# Tuning an antibody Fv against a VbhA antitoxin domain

Target, an antitoxin VbhA domain-containing protein from Actinomycetes (possibly one domain of it): MAETLDLDKRWPELFAQLDQAQHRAVMQALAASWHEGVQHTREDVENLTDYVRGAIDKDEYRRRAHAAARRGTA

Starting Fv: VH: QVQLVQSGAEVKKPGASVKVSCKAFGYTFTDYEYHWVRQAPGQGLEWVGWILADRGMRNYAQKFQGRVTMTRDTSISTAYMELSRLRSDDTAVYYCAREGSVDDKEVIWGQGTMVTVSS VL: DIQMTQSPSSVSASVGDRVTIACRASESVGNNLNWYQQRPGKAPQLLIYAASNLESGVPSRFSGSGSGTDFTLTINSLQPEDFATYYCQQDYNLSYTFGGGTKLEIK

Folding the sequences together gives this model.
């Protein structure tokens, strides 16, 4: 049975500071990754929403994503 | 030497799929984000999508949602773009590009892969 | 997706001229705007990132300005090697887009 992607329902606080366009952009990227087998952690979603709302810049987002990937594979 | 090398030209019929590869040399593949950009003959640049090599986060331009899949194989330092249900207006040169990182801001482009879709 | 509109679509100018190329975003992108140069038959090359920063090796006759929705690339003292097509490209969020391009022809 296929699951719907509902990460914004699972962690609504991470989306609270996003406007509607930002919310939609985050969900689009999460869906694209989910279709290819990525199982998103709360940290994945937090890093992405923080980047989209401007709390961190692109370089910091990449640094956090890289660190998370190393922890996930160790 | 830092470079991206793409797979060779493809000729496809409408309705088929194509998968273009982009192999990285001379640096750590997983530190970077990879973009695919296409250019139809005589036309401008069109962004297709990106993939983050280590975590696999990715996003696609709206017009390609449902038709494009971007993947990578980190064991061979290679990014892939697969475009399905091809039509004649998908005829273009497809470029991969490595976007710069915190430690290396340089953008590196592959040589391009011509994909021709014709009956 | 954020739409990027470039003007003019083409320009013809003489060596030594000052040329300006405009780029407008359909919504604010802050300073997340890059400029690329593409010479005929070649892959694009980054000229300017974050609206105004010159990429390493780019001649100082190139400059970028603007923020939000309105951006300008300026070439001071046009040189023969500047014959190319120029693209703006936003990288503000998770979806990137290019402008339609400006073809610069040197008379």
């Amino acid at each position: 049975m296929a699951e719907t992607l509902d990460l914004d329902k699972r962690w609504p606080e991470l989306f609270a500071q996003l406007d509607q366009a930002q919310h939609r952009a985050v969900m689009q990227a999460l869906a694209a990754s989910w279709h290819e087998g990525v199982q998103h952690t709360r940290e994945d979603v937090e890093n992405l929403t923080d980047y989209v709302r401007g709390a961190i810049d692109k370089d910091e987002y990449r640094r956090r994503a890289h660190a998370a990937a190393r922890r996930g594979t160790a | 030497q830092v470079q991206l090398v793409q797979s060779g030209a493809e000729v496809k019929k409408p309705g088929a799929s194509v998968k273009v590869s982009c192999k990285a040399f001379g640096y750590t593949f997983t530190d970077y984000e990879y973009h695919w950009v296409r250019q139809a003959p005589g036309q401008g640049l069109e962004w297709v999508g990106w993939i983050l090599a280590d975590r696999g986060m990715r996003n696609y331009a709206q017009k390609f949602q449902g038709r494009v899949t971007m993947t990578r194989d980190t064991s061979i330092s290679t990014a892939y773009m697969e475009l399905s249900r091809l039509r004649s207006d998908d005829t273009a040169v497809y470029y991969c590009a490595r976007e710069g990182s915190v430690d290396d801001k340089e953008v590196i482009w592959g040589q391009g892969t011509m994909v021709t879709v014709s009956s | 997706d954020i739409q990027m509109t470039q003007s003019p679509s083409s320009v013809s100018a003489s060596v030594g001229d000052r040329v300006t190329i405009a780029c407008r975003a359909s919504e604010s992108v802050g300073n997340n705007l890059n400029w690329y140069q593409q010479r005929p038959g070649k892959a694009p090359q980054l000229l300017i990132y974050a609206a105004s920063n010159l990429e390493s090796g780019v001649p100082s006759r190139f400059s970028g300005s603007g923020s939000g929705t309105d951006f300008t690339l300026t070439i001071n003292s046009l040189q023969p090697e500047d014959f190319a097509t120029y693209y703006c490209q936003q990288d503000y969020n998770l979806s990137y887009t290019f402008g339609g391009g400006t073809k610069l022809e040197i008379k």

The site was mostly helical. It ran from target A25 to E36, through a loop at V38 to T41, and on from D44 to R70. It offered a hydrophobic patch around L48, Y51 and V52, and a largely basic stretch carrying K58, R62 and R70. All structures and binding outcomes here were computational estimates, and none was measured.

Binder residues are marked HC (heavy chain) or LC (light chain), and unmarked residues belong to the target. Numbering is sequential along each chain. Each step made one change to the parent sequence, meaning the best design up to that point.

## LC CDR3 and the HC CDR2 loop

Step 1 changed LC L to H at position 94, which was expected to hurt. LC L94 had rested against L48, Y51 and V52, whereas the histidine variant could not be placed reliably on the target. A polar ring was probably a poor substitute for leucine on this greasy patch, and the leucine stayed.

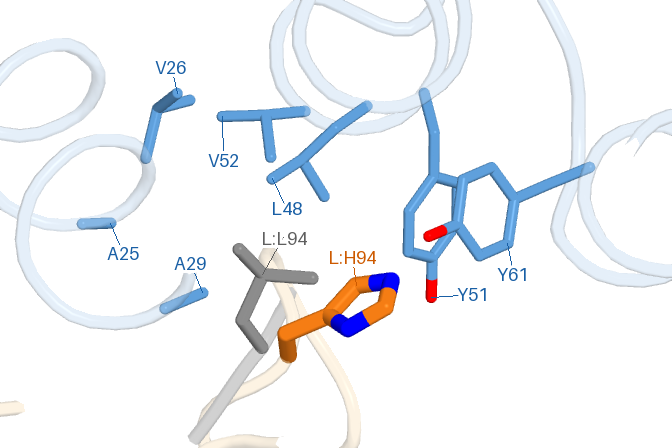
LC L to H at position 94 near target L48, Y51 and V52, with the old side chain gray, the new one orange and target residues blue. Throughout, dashed lines are the polar contacts of just the one model drawn; the text follows the consensus of the predictions, so the two can differ.

In step 2, HC D to A at position 54, in CDR2, left predicted binding about the same. The aspartate had touched H66 and A69, while alanine reached only A69. Neither the charge nor the H66 contact seemed to bring much net benefit. As with every neutral result, the parent sequence was kept.

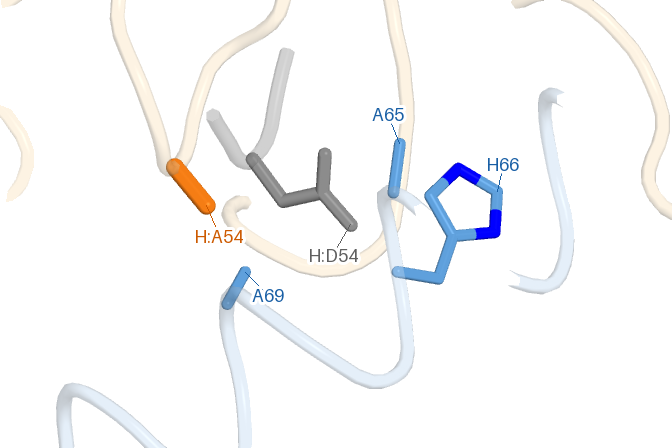
HC D to A at position 54, beside target A65, H66 and A69.

Step 3, HC G to A at position 56, was expected neither to help nor to hurt. Both residues only grazed S33 and V38. The loop apparently had room for a methyl group but gained nothing from it.

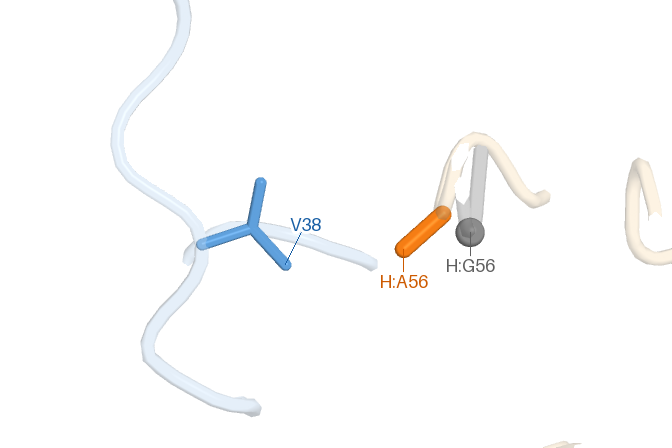
HC G to A at position 56, with target V38.

With HC D to N at position 54, step 4 was about as likely to bind as the parent sequence, by the model. Asparagine, a neutral near-match to aspartate in shape, hydrogen-bonded to H66 and stayed against A69. An exposed hydrogen bond often just replaces one to water, which may explain the lack of gain.

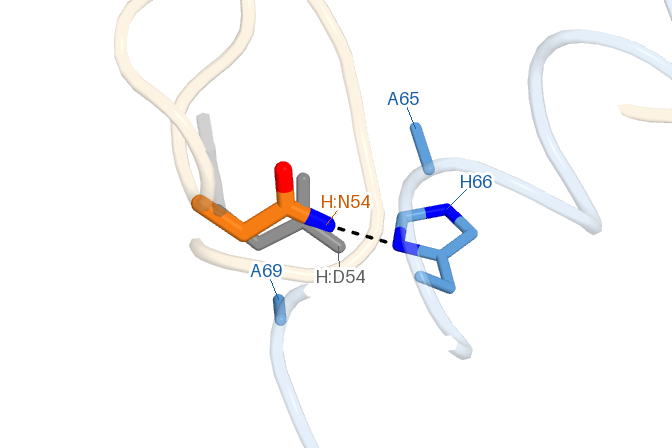
HC D to N at position 54, with target A65, H66 and A69.

Step 5 changed LC N to F at position 93, in CDR3, with no real effect on predicted binding. The asparagine had only brushed Y51. Phenylalanine lay against V52, and its backbone hydrogen-bonded to Y51. A backbone bond needs no particular side chain, and the ring's extra packing seemed to add little.

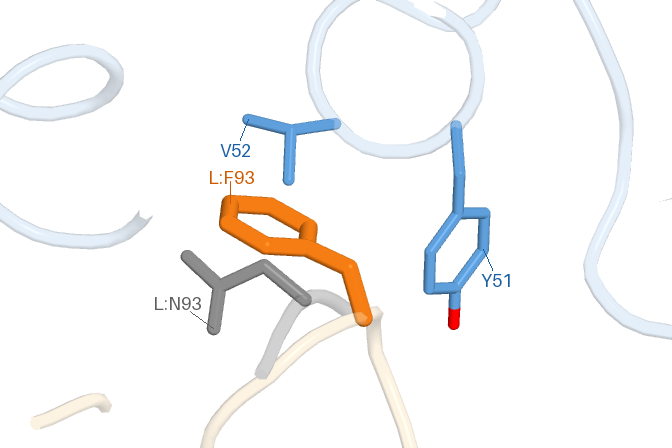
LC N to F at position 93, next to target Y51 and V52.

In the same loop, step 6 changed LC Y to M at position 96 and was expected to make little difference. Tyrosine and methionine each made only glancing contact with K58, so in this parent sequence there was little to lose.

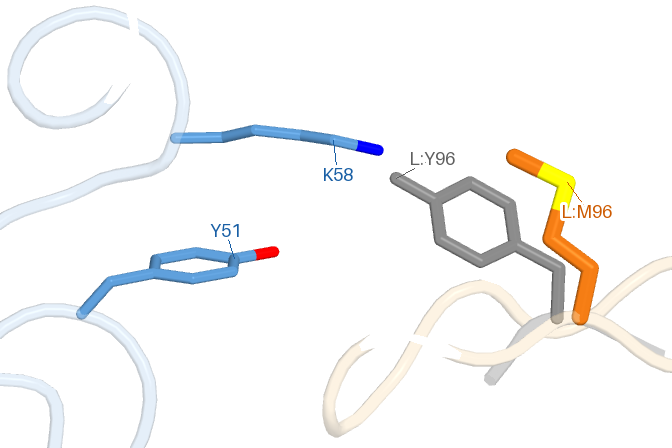
LC Y to M at position 96, with target Y51 and K58.

## HC CDR3, HC CDR2 and the hydrophobic patch

Step 7, HC G to I at position 100 in CDR3, left the modelled chance of binding about level. The glycine backbone had hydrogen-bonded to R62, while isoleucine found no lasting partner. HC T69 also came away from E36, and HC V102 from D59. The contacts did not explain why these losses cost so little.

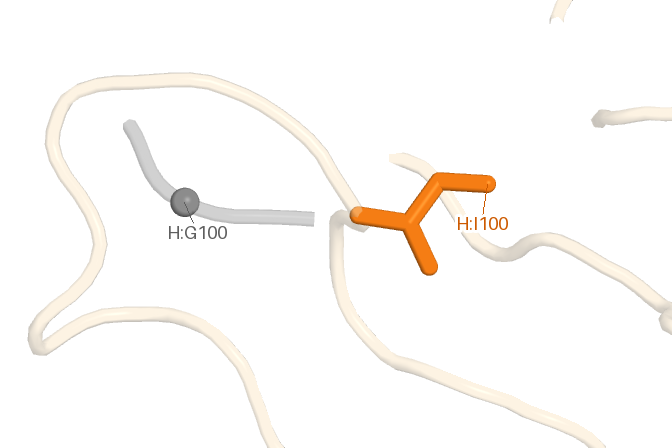
HC G to I at position 100, with the old binder laid onto the new pose and no target residue near enough to draw.

Step 8 changed HC R to Y at position 58, in CDR2, and the design was far less likely to bind, by the model. The arginine had lain along A32, S33 and E36, with a backbone hydrogen bond to S33. The tyrosine variant gave no trustworthy complex and was dropped. One possible reason was that a broad, rigid ring could not fit against this helix.

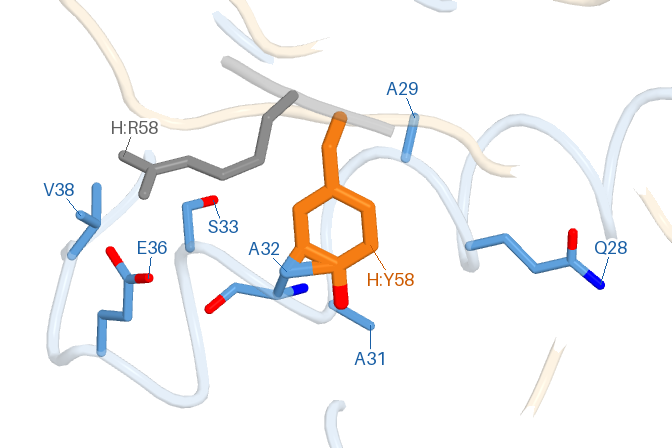
HC R to Y at position 58, facing target A32, S33, E36 and their neighbours.

HC D to Q at position 54, in step 9, was predicted to be neutral. The longer amide touched H66 but no longer A69. Elsewhere, HC D31 gained a hydrogen bond to H66, HC R55 met A65, and LC Y92 hydrogen-bonded to Q22. Added contacts alone did not make a better design.

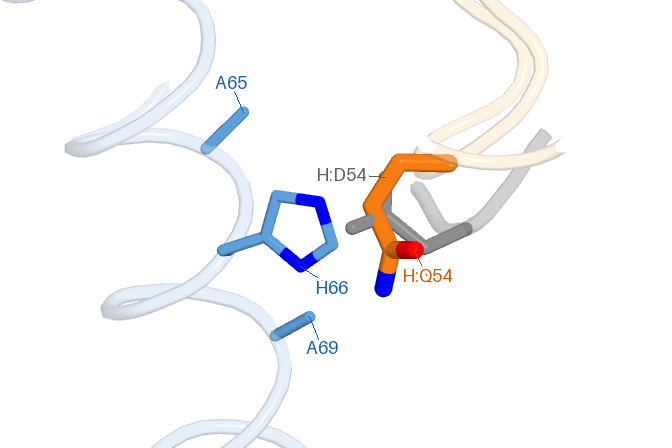
HC D to Q at position 54, near target A65, H66 and A69.

Step 10 changed LC L to F at position 94 and was expected to hurt. Phenylalanine kept the contacts with L48, Y51 and V52 and also reached Y61, so no lost contact accounted for the result. Taken with the histidine variant, it suggested that the patch preferred a branched aliphatic shape to a flat ring. LC L94 was retained.

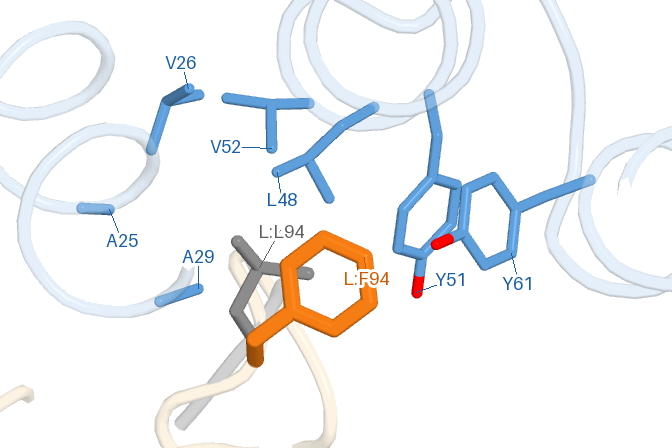
LC L to F at position 94, among target L48, Y51, V52 and Y61.

## The target helix from Y61 to R70

Step 11 changed HC L to I at position 52, in CDR2, and made the design far more likely to bind, by the model. Leucine had only skimmed Y61 and A65, whereas isoleucine settled against Y61. Backbone hydrogen bonds appeared from HC D31 to H66 and from LC N93 to Y51, and framework residue HC T71 met E36. HC R58 lost its backbone bond to S33.

Isoleucine has the same size as leucine but branches closer to the backbone. That shape probably fitted Y61 better, and the gains in both chains suggested that the whole Fv had reseated a little. This became the parent sequence.

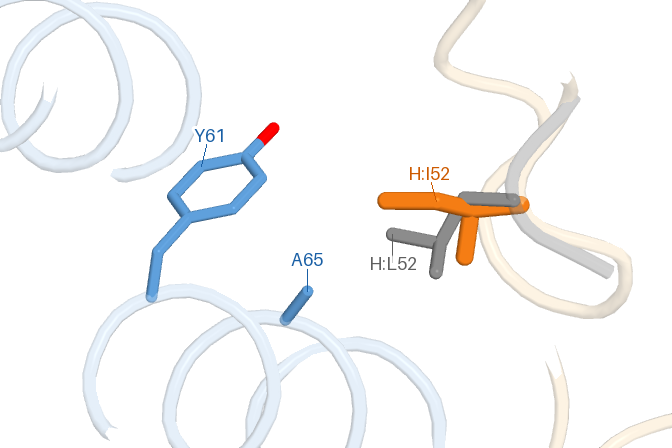
HC L to I at position 52, against target Y61 and A65.

Step 12, HC D to G at position 54, was expected to help. In the new parent sequence the aspartate had hydrogen-bonded to H66 and touched both H66 and A69, while glycine hardly reached A69. However, neighbouring HC R55 gained contact with A68, and LC D91 made a backbone hydrogen bond to K58.

Alanine, asparagine and glutamine had all been neutral here, so glycine's backbone freedom or lack of bulk seemed a likelier cause than loss of charge. Those variants lacked HC I52, though, which made the comparison imperfect. The glycine was carried forward.

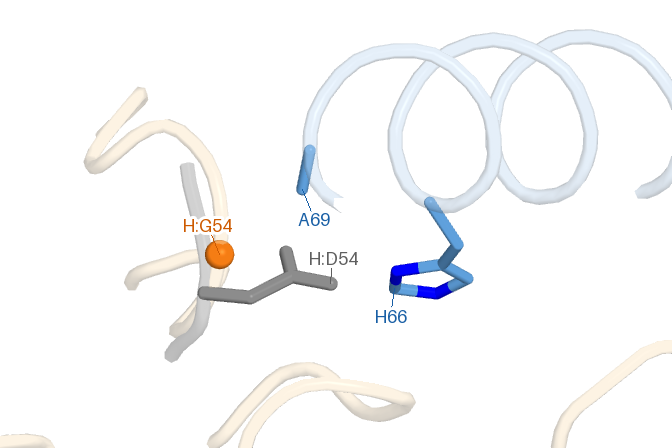
HC D to G at position 54, with target H66 and A69.

In step 13, HC E to V at position 33, in CDR1, made binding more likely, by the model. The glutamate's salt bridge with R62 gave way to valine packing against the same arginine. LC Y96 gained a hydrogen bond to R62, while the backbone bonds from HC G100 to R62 and from LC D91 to K58 disappeared.

R62 already had an acidic partner in HC E99. A second acid may have cost more to strip of water than it returned, whereas valine could cover the arginine's hydrocarbon stem. The change joined the parent sequence.

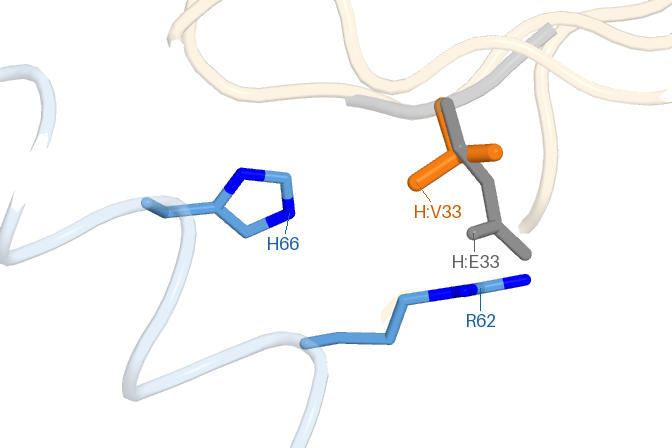
HC E to V at position 33, beside target R62 and H66.

## The target helix from A32 to E36

Step 14 changed HC R to I at position 58 and was expected to leave binding much as it was. Isoleucine held on to A32 and S33 but not E36. HC M57 picked up D44, and LC N93 lost its contact with V52. A positive charge at this position therefore looked dispensable.

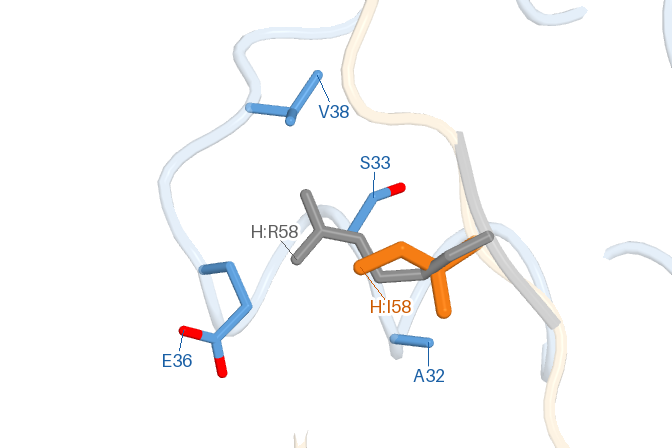
HC R to I at position 58, with target A32, S33, E36 and V38.

Step 15, HC R to K at position 58, was neither more nor less likely to bind, by the model. Lysine also covered A32 and S33 without E36. HC M57 again met D44, and HC R55 left A68. Both non-aromatic replacements were tolerated, which pointed to the ring as tyrosine's problem, although tyrosine had been tried in an earlier parent sequence. The arginine stayed.

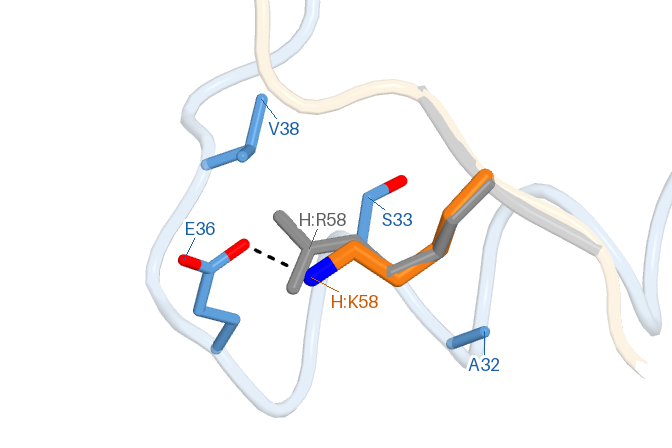
HC R to K at position 58, near target A32, S33, E36 and V38.

## HC CDR1

For step 16, HC D to E at position 31, the model expected no clear difference. Both acids made a backbone hydrogen bond to H66 and a salt bridge with R70. Glutamate also leaned on R70, but the shorter aspartate apparently reached well enough, and it was kept.

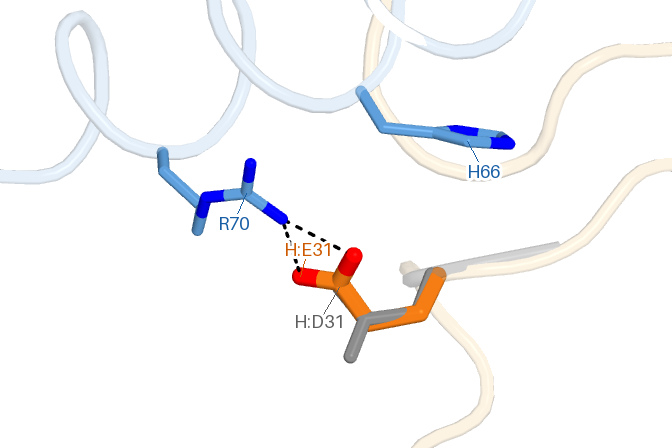
HC D to E at position 31, with target H66 and R70.

Step 17 changed HC V to Y at position 33, which was expected to hurt. Tyrosine still lay against R62, but LC Y96 lost its hydrogen bond to that arginine and HC I52 lost contact with A65. HC D31 traded its backbone bond to H66 for another hydrogen bond and packing there, and HC E99 gained packing against R62. The large ring probably crowded an arrangement that valine left intact, so valine remained.

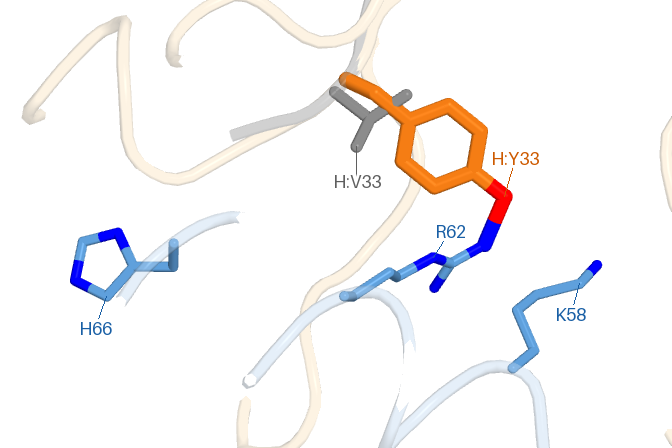
HC V to Y at position 33, among target K58, R62 and H66.

Step 18, HC T to Q at position 30, left predicted binding essentially unchanged. Threonine had only just reached H66, and glutamine made no consistent contact. The position seemed to lie outside the working interface, and the change was not kept.

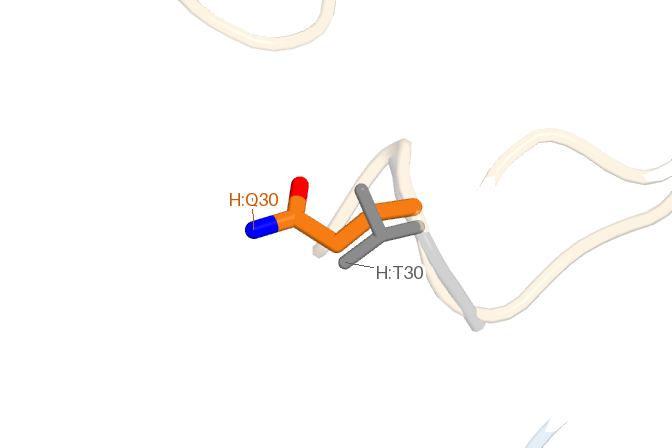
HC T to Q at position 30, with no target residue close enough to draw.

## The whole interface

The best design combined HC L to I at position 52, HC D to G at position 54 and HC E to V at position 33. By the model, it was far more likely to bind than the starting Fv, and its interface was predicted with confidence.

Final Fv: VH: QVQLVQSGAEVKKPGASVKVSCKAFGYTFTDYVYHWVRQAPGQGLEWVGWIIAGRGMRNYAQKFQGRVTMTRDTSISTAYMELSRLRSDDTAVYYCAREGSVDDKEVIWGQGTMVTVSS VL: DIQMTQSPSSVSASVGDRVTIACRASESVGNNLNWYQQRPGKAPQLLIYAASNLESGVPSRFSGSGSGTDFTLTINSLQPEDFATYYCQQDYNLSYTFGGGTKLEIK

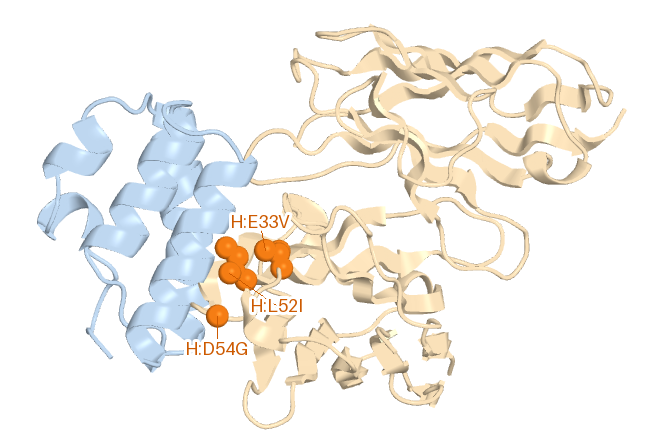
The whole final complex, with the target pale blue, the binder pale orange and the side chains that differ from the start as orange spheres.

Along the target helix from Y61 to A69, the predictions favored compact residues: isoleucine at HC 52 against Y61 and A65, valine at HC 33 against R62, and glycine at HC 54. They favored leucine at LC 94 for the patch formed by A25, L48, Y51 and V52. At HC 58, over A32 and S33, arginine, lysine and isoleucine all served.

Charge pairs surrounded this packing: HC D31 with R70, HC E99 with R62, LC D91 with K58, and HC R55 with D44. Of these, only HC 31 was varied, and either acid sufficed there.

The predictions argued against the aromatic residues tried at HC 33, HC 58 and LC 94, and against a second acid on R62 from HC 33. Extra contacts at the rim brought little. Overall, they favored small or branched aliphatic side chains that fitted the helices closely, with one complementary partner for each of those target charges.